# Changing a minibinder for a NadR/Ttd14 AAA domain protein

The target was a NadR/Ttd14 AAA domain-containing protein from Effrenium voratum.

Target sequence: MLSHVHDILKQRSIQVEVVEELARGLITEMGLKQEDFTHFTPPVVQFQMTLLKRYLEKHKAVASTCCPMLSDRSTFDQLAYLDWQAAKGQVPRTVVEEAWSLLDLQELKELYEKTSFLLLMPDPTLCKNDGTRMQSSPQDLEALFQAFRRVLQRAGVSYRECSARKEEPSKVAQLFI

Starting binder sequence: SLKEFLKQEPENIVLARAGDDDEQADYVMLLAIAALFLRQGLTAEDLKIVIKDYEDDPDAQEILEEFIEIQNQ

This is the structural model for those sequences.
Amino acid sequence: MLSHVHDILKQRSIQVEVVEELARGLITEMGLKQEDFTHFTPPVVQFQMTLLKRYLEKHKAVASTCCPMLSDRSTFDQLAYLDWQAAKGQVPRTVVEEAWSLLDLQELKELYEKTSFLLLMPDPTLCKNDGTRMQSSPQDLEALFQAFRRVLQRAGVSYRECSARKEEPSKVAQLFI
Amino acid sequence: SLKEFLKQEPENIVLARAGDDDEQADYVMLLAIAALFLRQGLTAEDLKIVIKDYEDDPDAQEILEEFIEIQNQ
């Protein structure tokens, strides 16, 4: 879906910013493999910190253009992953607080003043346990979702929750009115 | 209503999501893209390209039909 959007916007020279997920590019750049994400080793923690900064830089750059933005994920996704792993005892809580220290909450409030965050509730029936994903079980997805709630609440951004299961377009649209 | 959403000046929208396979994420993105395309004067043919993989999905077709109706007003 997003690749087609990028192609159309590029072809038409339209001033709209669509931010696709940045993780795959960074994974390639750092030489990480999907199986490396079964544990939050120091390289994976560094990956999350780097990705957090890249989303923040990207969203600041988009805001400076005054173009409308549609983003798949943000810096808060990486914070949620770190928070989730700290809740599991796999990452020290000090790492999560280090990640938060990279952010200025007043600056984020201003950056996202006209932004709606949509927190998608996981659909555990879509969870694939193939051993190459960090969230490999329904229980992992639920715990990660709770970490998303904690992060968005701490950030103080406006957000709404939506079922990950497909809903009617009109029902989803109502969340934004 | 869907018509009310599509006619609004779109806010910035950011998805916060666990995992890569959320079916609802695709439809939220489609709603936002449709509103952005209407604002930028892109066409129903452009939107059909975006939803090509969803052409048999009645919810994707509902968004497209409402997009076309608004654009013809």
């Amino acid at each position: 879906m997003l690749s087609h959007v990028h192609d159309i916007l590029k072809q038409r020279s339209i001033q709209v910013e669509v931010v696709e997920e940045l993780a795959r590019g960074l994974i390639t750049e750092m030489g990480l493999k999907q199986e490396d994400f079964t544990h939050f080793t120091p390289p994976v923690v560094q990956f999350q910190m780097t990705l957090l900064k890249r989303y923040l830089e990207k969203h600041k750059a988009v805001a400076s253009t005054c173009c409308p933005m549609l983003s798949d994920r943000s810096t808060f996704d990486q914070l949620a992953y770190l928070d989730w792993q700290a809740a599991k005892g796999q990452v020290p809580r000090t790492v999560v607080e280090e990640a938060w220290s990279l952010l200025d909450l007043q600056e984020l409030k201003e950056l996202y003043e006209k932004t709606s965050f949509l927190l998608l509730m996981p659909d555990p029936t879509l969870c694939k346990n193939d051993g190459t994903r960090m969230q490999s079980s329904p229980q992992d997805l639920e715990a990660l979702f709770q970490a998303f709630r904690r992060v968005l609440q701490r950030a103080g951004v406006s957000y709404r929750e939506c079922s990950a299961r497909k809903e009617e377009p009109s029902k989803v649209a109502q969340l934004f009115i | 209503s869907l018509k009310e959403f599509l006619k609004q000046e779109p806010e910035n929208i950011v998805l916060a999501r666990a995992g890569d396979d959320d079916e609802q994420a695709d439809y939220v993105m489609l709603l936002a893209i449709a509103a952005l395309f209407l604002r930028q004067g892109l066409t129903a043919e452009d939107l059909k390209i975006v939803i090509k993989d969803y052409e048999d999905d009645p919810d994707a077709q509902e968004i497209l039909e409402e997009f076309i109706e608004i654009q013809n007003q």

All structures and effects on binding described here were computed, and none was tested experimentally.

## Binder aspartate 21 to asparagine, leucine 36 to isoleucine, glutamine 40 to asparagine, isoleucine 49 to glutamate

The modelled interface held level, leaving the starting design as the incumbent. Binder Asn21 gave up a salt bridge to target Arg133 and met Leu126 instead. On the binder's second helix, Ile36 preserved contact with target Val16 and Leu70, while Asn40 settled against target Ile14. Binder Glu49 lost target Ile8. Gains and losses may have cancelled.

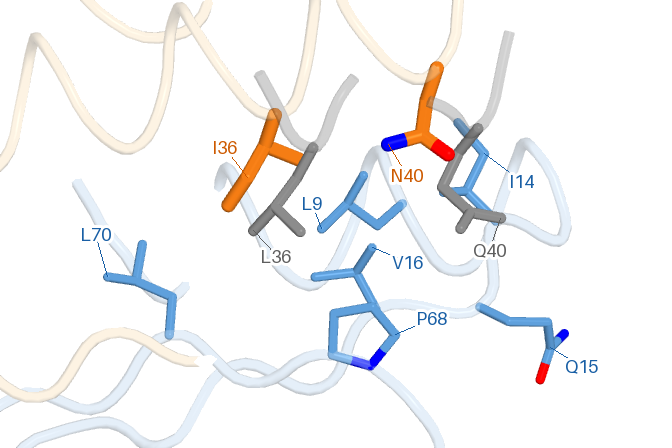
Leucine 36 to isoleucine and glutamine 40 to asparagine near target Ile14, Val16 and Leu70, with old side chains gray, new ones orange and target residues blue. The close-ups each come from a single predicted structure, whose polar contacts are dashed; a bond that most other predictions lack is treated as absent in the text.

## Binder alanine 16 to glycine, leucine 30 to tyrosine, leucine 31 to tyrosine, leucine 36 to tryptophan

This candidate was dropped because the modelled interface deteriorated. In the binder's strand, Gly16 kept its backbone hydrogen bonds but lacked the methyl group that had touched target Leu119 and Phe148. That loss, with glycine's flexibility, plausibly hurt. Among the binder's new aromatics, Tyr30 still met target Met1, Tyr31 added target Pro169 and Ala173, and Trp36 exchanged target Leu70 for Pro68.

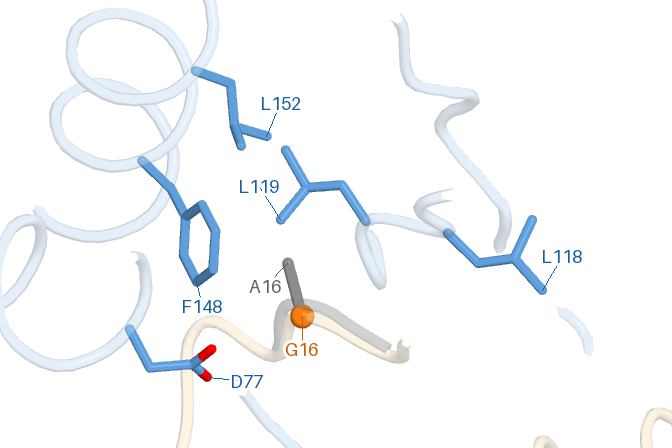
Alanine 16 to glycine beside target Leu118, Leu119 and Phe148.

## Binder leucine 2 to phenylalanine, leucine 30 to tyrosine

The modelled interface deteriorated, so the incumbent stayed. Binder Leu2, in the first helix, had only grazed the target, and Phe2 found no lasting partner. Binder Tyr30 retained target Met1. It featured in the previous setback too, but the contacts offered no clear explanation.

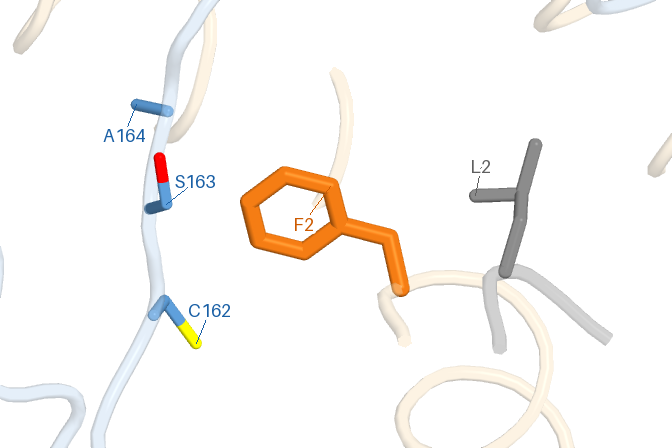
Leucine 2 to phenylalanine near target Cys162, Ser163 and Ala164, with the old binder superimposed on the new pose.

## Binder arginine 17 to proline, aspartate 21 to arginine, glutamate 23 to serine, isoleucine 49 to glutamine

These changes left the modelled interface about level and were not kept. In the loop after the binder's strand, Pro17 lost arginine's salt bridge to target Asp72, but binder Arg21 supplied one, giving up target Arg133. Moving the positive charge may have compensated. Binder Ser23 only brushed the target, and binder Gln49 still touched target Ile8.

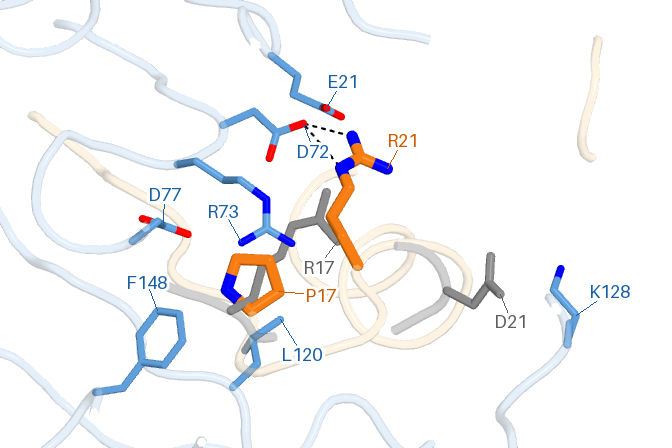
Arginine 17 to proline and aspartate 21 to arginine near target Asp72, Arg73 and Asp77.

## Binder valine 14 to isoleucine, glutamine 24 to histidine, phenylalanine 37 to leucine, aspartate 59 to glutamine

The modelled interface improved, and this candidate became the incumbent. Binder Ile14 kept valine's backbone hydrogen bonds and its contacts with target His59, Ser71, Thr115 and Phe117, while adding Met69 and Tyr112. Isoleucine suits strands as valine does, and its extra carbon probably filled this pocket better.

Binder His24 left target Arg165, touched Leu120 and hydrogen-bonded to the Ala164 backbone. Binder Leu37 loosened contact with target Leu9, and binder Gln59 had no stable partner. No single change could be credited.

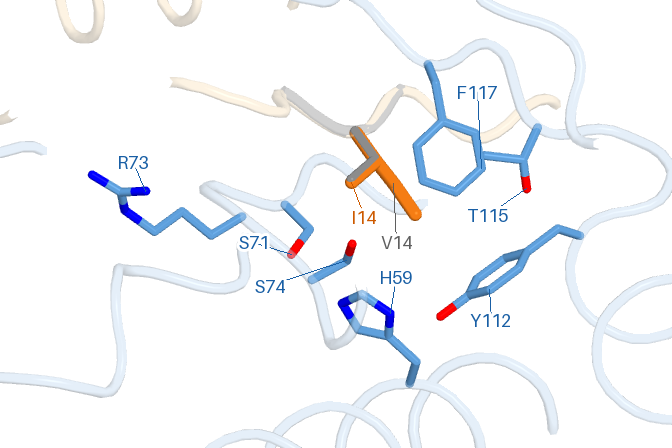
Valine 14 to isoleucine among target His59, Tyr112, Thr115 and Phe117.

## Binder glutamate 9 to aspartate, isoleucine 13 to phenylalanine, alanine 18 to phenylalanine, arginine 39 to leucine

With the modelled interface essentially unchanged, the incumbent remained. Binder Phe18 added target Pro122 and Phe145 to alanine's contacts with Leu144 and Phe148, suggesting room for a ring. Binder Phe13 traded target Leu70 for Ser116, while binder Asp9 and Leu39 made no lasting target contacts. Salt bridges lost to target Glu21 and Arg133 may have offset the extra packing.

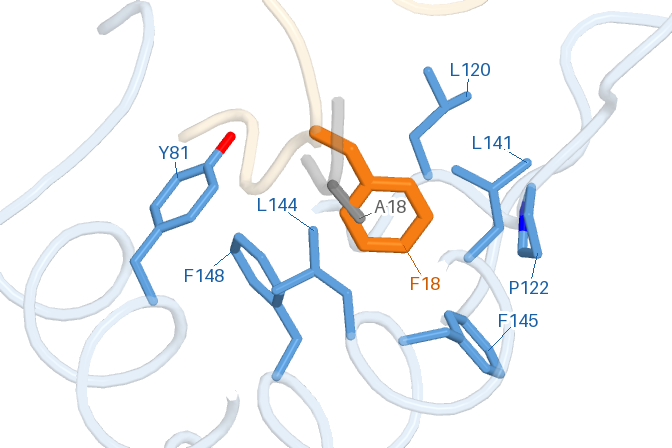
Alanine 18 to phenylalanine beside target Pro122, Leu144, Phe145 and Phe148.

## Binder isoleucine 14 to proline, glycine 19 to valine, alanine 35 to leucine, leucine 38 to isoleucine

The modelled interface deteriorated sharply, and the changes were discarded. Proline has no backbone amide hydrogen, and binder Pro14 lost the bond to target Ser116 along with much of the pocket contact. Binder Val19 touched target Pro122 but lost glycine's backbone bonds to Arg73 and Tyr81. Either loss could have been costly. Binder Leu35 added target Ala173, while position 38 stayed off the interface.

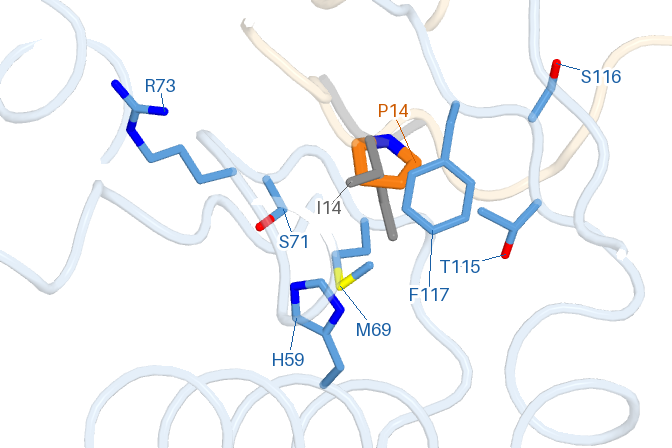
Isoleucine 14 to proline near target Thr115, Ser116 and Phe117.

## Binder isoleucine 13 to leucine, arginine 17 to tyrosine, methionine 29 to histidine, aspartate 53 to threonine

A large deterioration in the modelled interface left the incumbent in place. Binder Tyr17 hydrogen-bonded to target Asp72 but could not reproduce arginine's salt bridges to it and Glu21, and this time no replacement charge was introduced. Binder His29 lost target Leu70 and Ser71, and binder Thr53 lost a hydrogen bond to target His4. Binder Leu13 kept its contacts and added target Ser116.

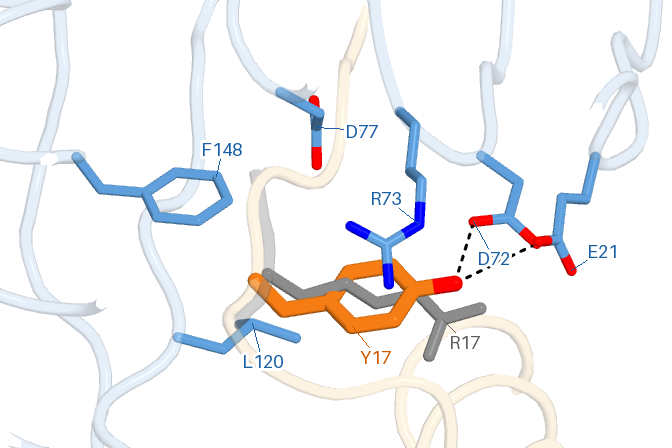
Arginine 17 to tyrosine near target Glu21, Asp72 and Arg73.

## Binder glutamine 8 to leucine, leucine 36 to glutamate

Together these changes improved the modelled interface and produced a new incumbent. Binder Gln8, in a loop, had lacked a stable partner, whereas Leu8 lay against target Arg160 and Phe176, plausibly burying nonpolar surface. Binder Glu36 kept target Val16 and added Pro68 without forming a salt bridge. Tryptophan had reached the same residues in a poorer candidate, so that contact alone was an unconvincing explanation.

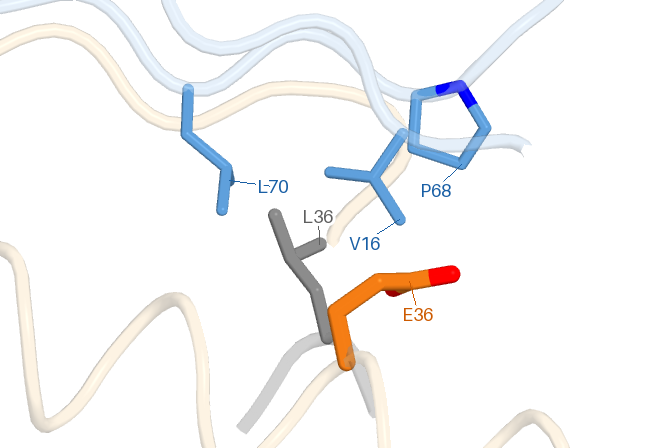
Leucine 36 to glutamate beside target Val16, Pro68 and Leu70.

## Binder glutamate 4 to tyrosine, isoleucine 13 to leucine, glutamate 36 to aspartate, tyrosine 54 to phenylalanine

Here the modelled interface deteriorated markedly, and nothing was carried forward. Binder Leu13 exchanged target Leu70 and Leu118 for Ser116 and Phe176, while the shorter binder Asp36 scarcely reached target Val16 and Pro68. Binder Tyr4 shifted from target Phe176 to Ile177, and binder Phe54 added target Val5. Leu13 had now accompanied two large setbacks, though never alone.

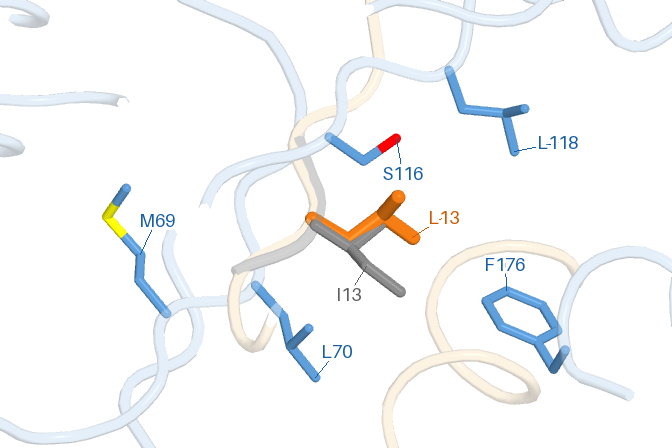
Isoleucine 13 to leucine near target Leu70, Ser116, Leu118 and Phe176.

## Binder asparagine 12 to methionine, glutamine 40 to asparagine

The incumbent stayed, as the modelled interface deteriorated steeply. At the start of the binder's strand, Asn12 had hydrogen-bonded to target Thr115 and the backbones of Met69 and Lys114. Met12 lost these bonds while gaining contact with target Tyr112. Binder Asn40 lost the bond to the target's Gln15 backbone. Since Asn40 had been tolerated in the first candidate, Met12 seemed the likelier cause.

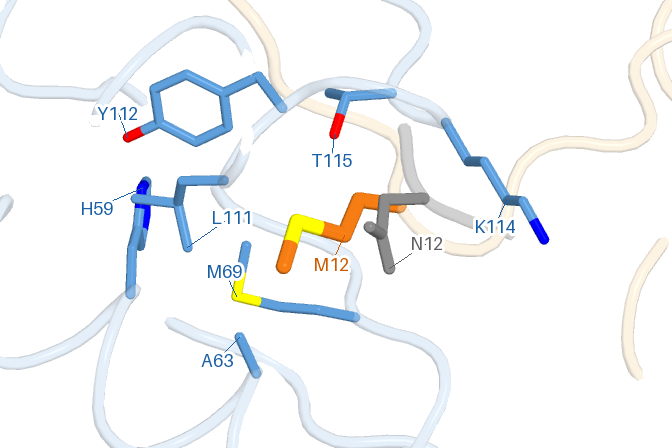
Asparagine 12 to methionine near target Met69, Tyr112, Lys114 and Thr115.

## Binder leucine 15 to isoleucine, methionine 29 to leucine

The modelled interface neither improved nor deteriorated appreciably, and the incumbent was retained. Binder Ile15 kept its strand hydrogen bonds, with its side chain moving from target Asp72 and Leu118 to Leu120. Binder Leu29 still touched target Leu2 and Leu70, trading Ser71 for Asp72. Both positions apparently accepted a similar hydrophobic residue.

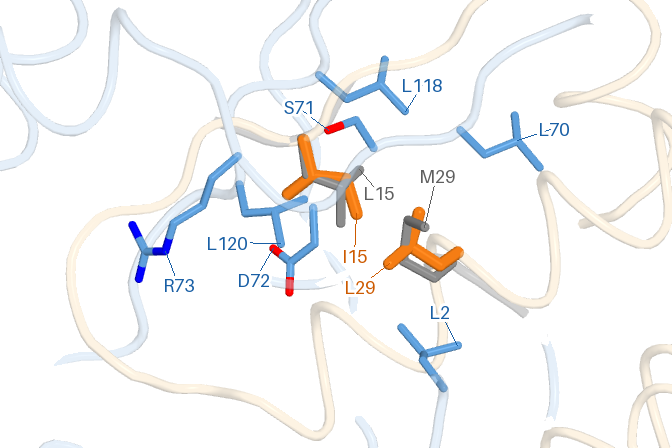
Leucine 15 to isoleucine and methionine 29 to leucine near target Leu2, Leu70, Leu118 and Leu120.

## Binder glutamate 4 to leucine, glutamate 11 to glutamine

This pair was set aside after the modelled interface deteriorated. Binder Gln11, just before the strand, left target Lys114 to touch Thr115 and hydrogen-bond to Ser116. Binder Leu4 lost target Phe176, and neighbouring Phe5 lost target Leu118 and Phe176 while gaining Ile177. Looser packing of the first helix may have outweighed the new bond.

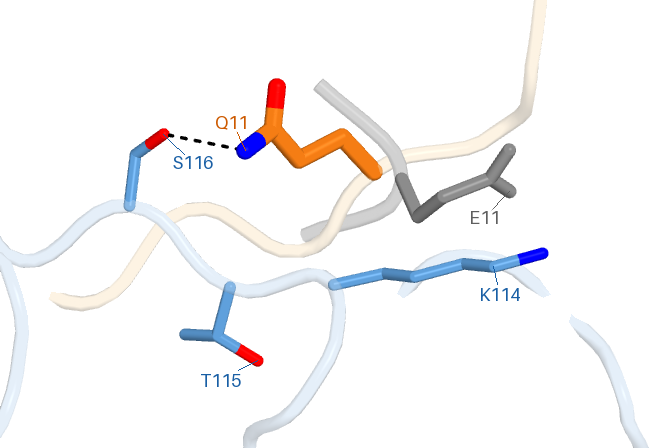
Glutamate 11 to glutamine beside target Lys114, Thr115 and Ser116.

## Binder aspartate 21 to glutamate, valine 50 to leucine

The modelled interface deteriorated greatly, so neither change was kept. On the binder's third helix, Leu50 added target Val5 and Ile8 to valine's contact with Leu9. Binder Glu21 moved into firmer contact with target Leu126, while binder Ala18 lost target Phe145. Crowding was possible, but the contacts did not explain so large a decline.

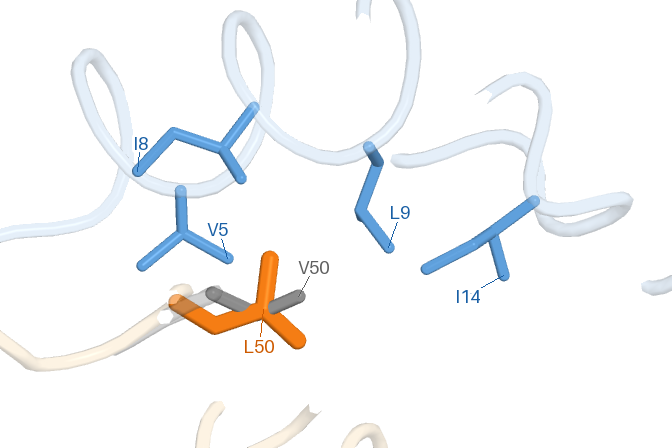
Valine 50 to leucine against target Val5, Ile8 and Leu9.

## Binder leucine 15 to isoleucine, histidine 24 to aspartate, methionine 29 to glutamate, glutamine 40 to asparagine

A pronounced deterioration of the modelled interface ruled this candidate out. Binder Glu29 placed a negative charge beside target Asp72 and against Leu2 and Leu70, probably incurring repulsion and a cost for shedding water. Binder Asp24 lost histidine's hydrogen bonds to the target's Ser163 and Ala164 backbone. Binder Ile15 again shifted to target Leu120, and binder Asn40 again lost its bond to target Gln15. Both had appeared in neutral candidates, making the acidic changes likelier causes.

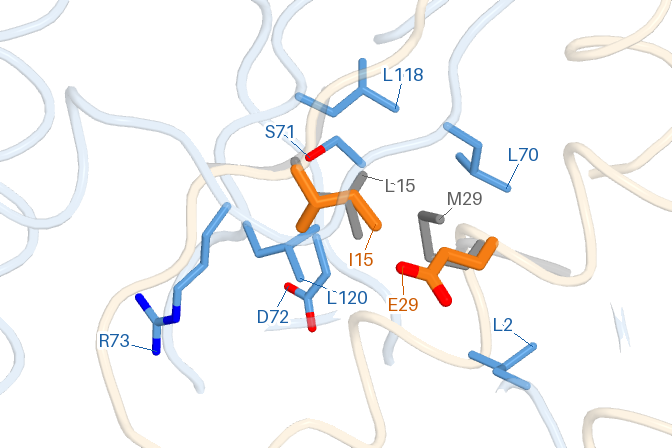
Leucine 15 to isoleucine and methionine 29 to glutamate near target Leu2, Leu70, Asp72 and Leu120.

## The final design and what the target wants

The best design carried Leu8, Ile14, His24, Glu36, Leu37 and Gln59 into the starting binder. Its modelled interface was confidently predicted and greatly improved over the start.

Final binder sequence: SLKEFLKLEPENIILARAGDDDEHADYVMLLAIAAELLRQGLTAEDLKIVIKDYEDDPQAQEILEEFIEIQNQ

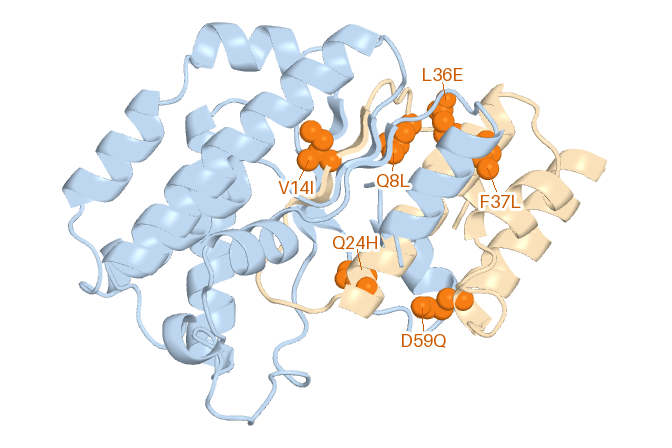
The final complex, with the target pale blue, the binder pale orange and side chains that differ from the start as orange spheres.

Because changes came in groups, preferences at individual positions remained inferences. The predictions favored a binder strand at positions 12 to 16, hydrogen-bonded between target Met69 to Arg73 and Lys114 to Leu120. It was best served by polar Asn12, Ile13, pocket-filling Ile14, leucine or isoleucine at 15, and Ala16. The following loop suited a positive charge near target Asp72, a nonpolar residue at 18, and Gly19.

Around the strand, the predictions favored binder Phe5 and Leu8 against target Phe176, His24 hydrogen-bonding to the target backbone, methionine or leucine at 29, Glu36 rather than aspartate, and compact Val50. They argued against proline or glycine in the binder's strand, losing Asn12's hydrogen bonds, and placing an acid beside target Asp72. Extra bulk and extra contacts did not reliably improve the modelled interface.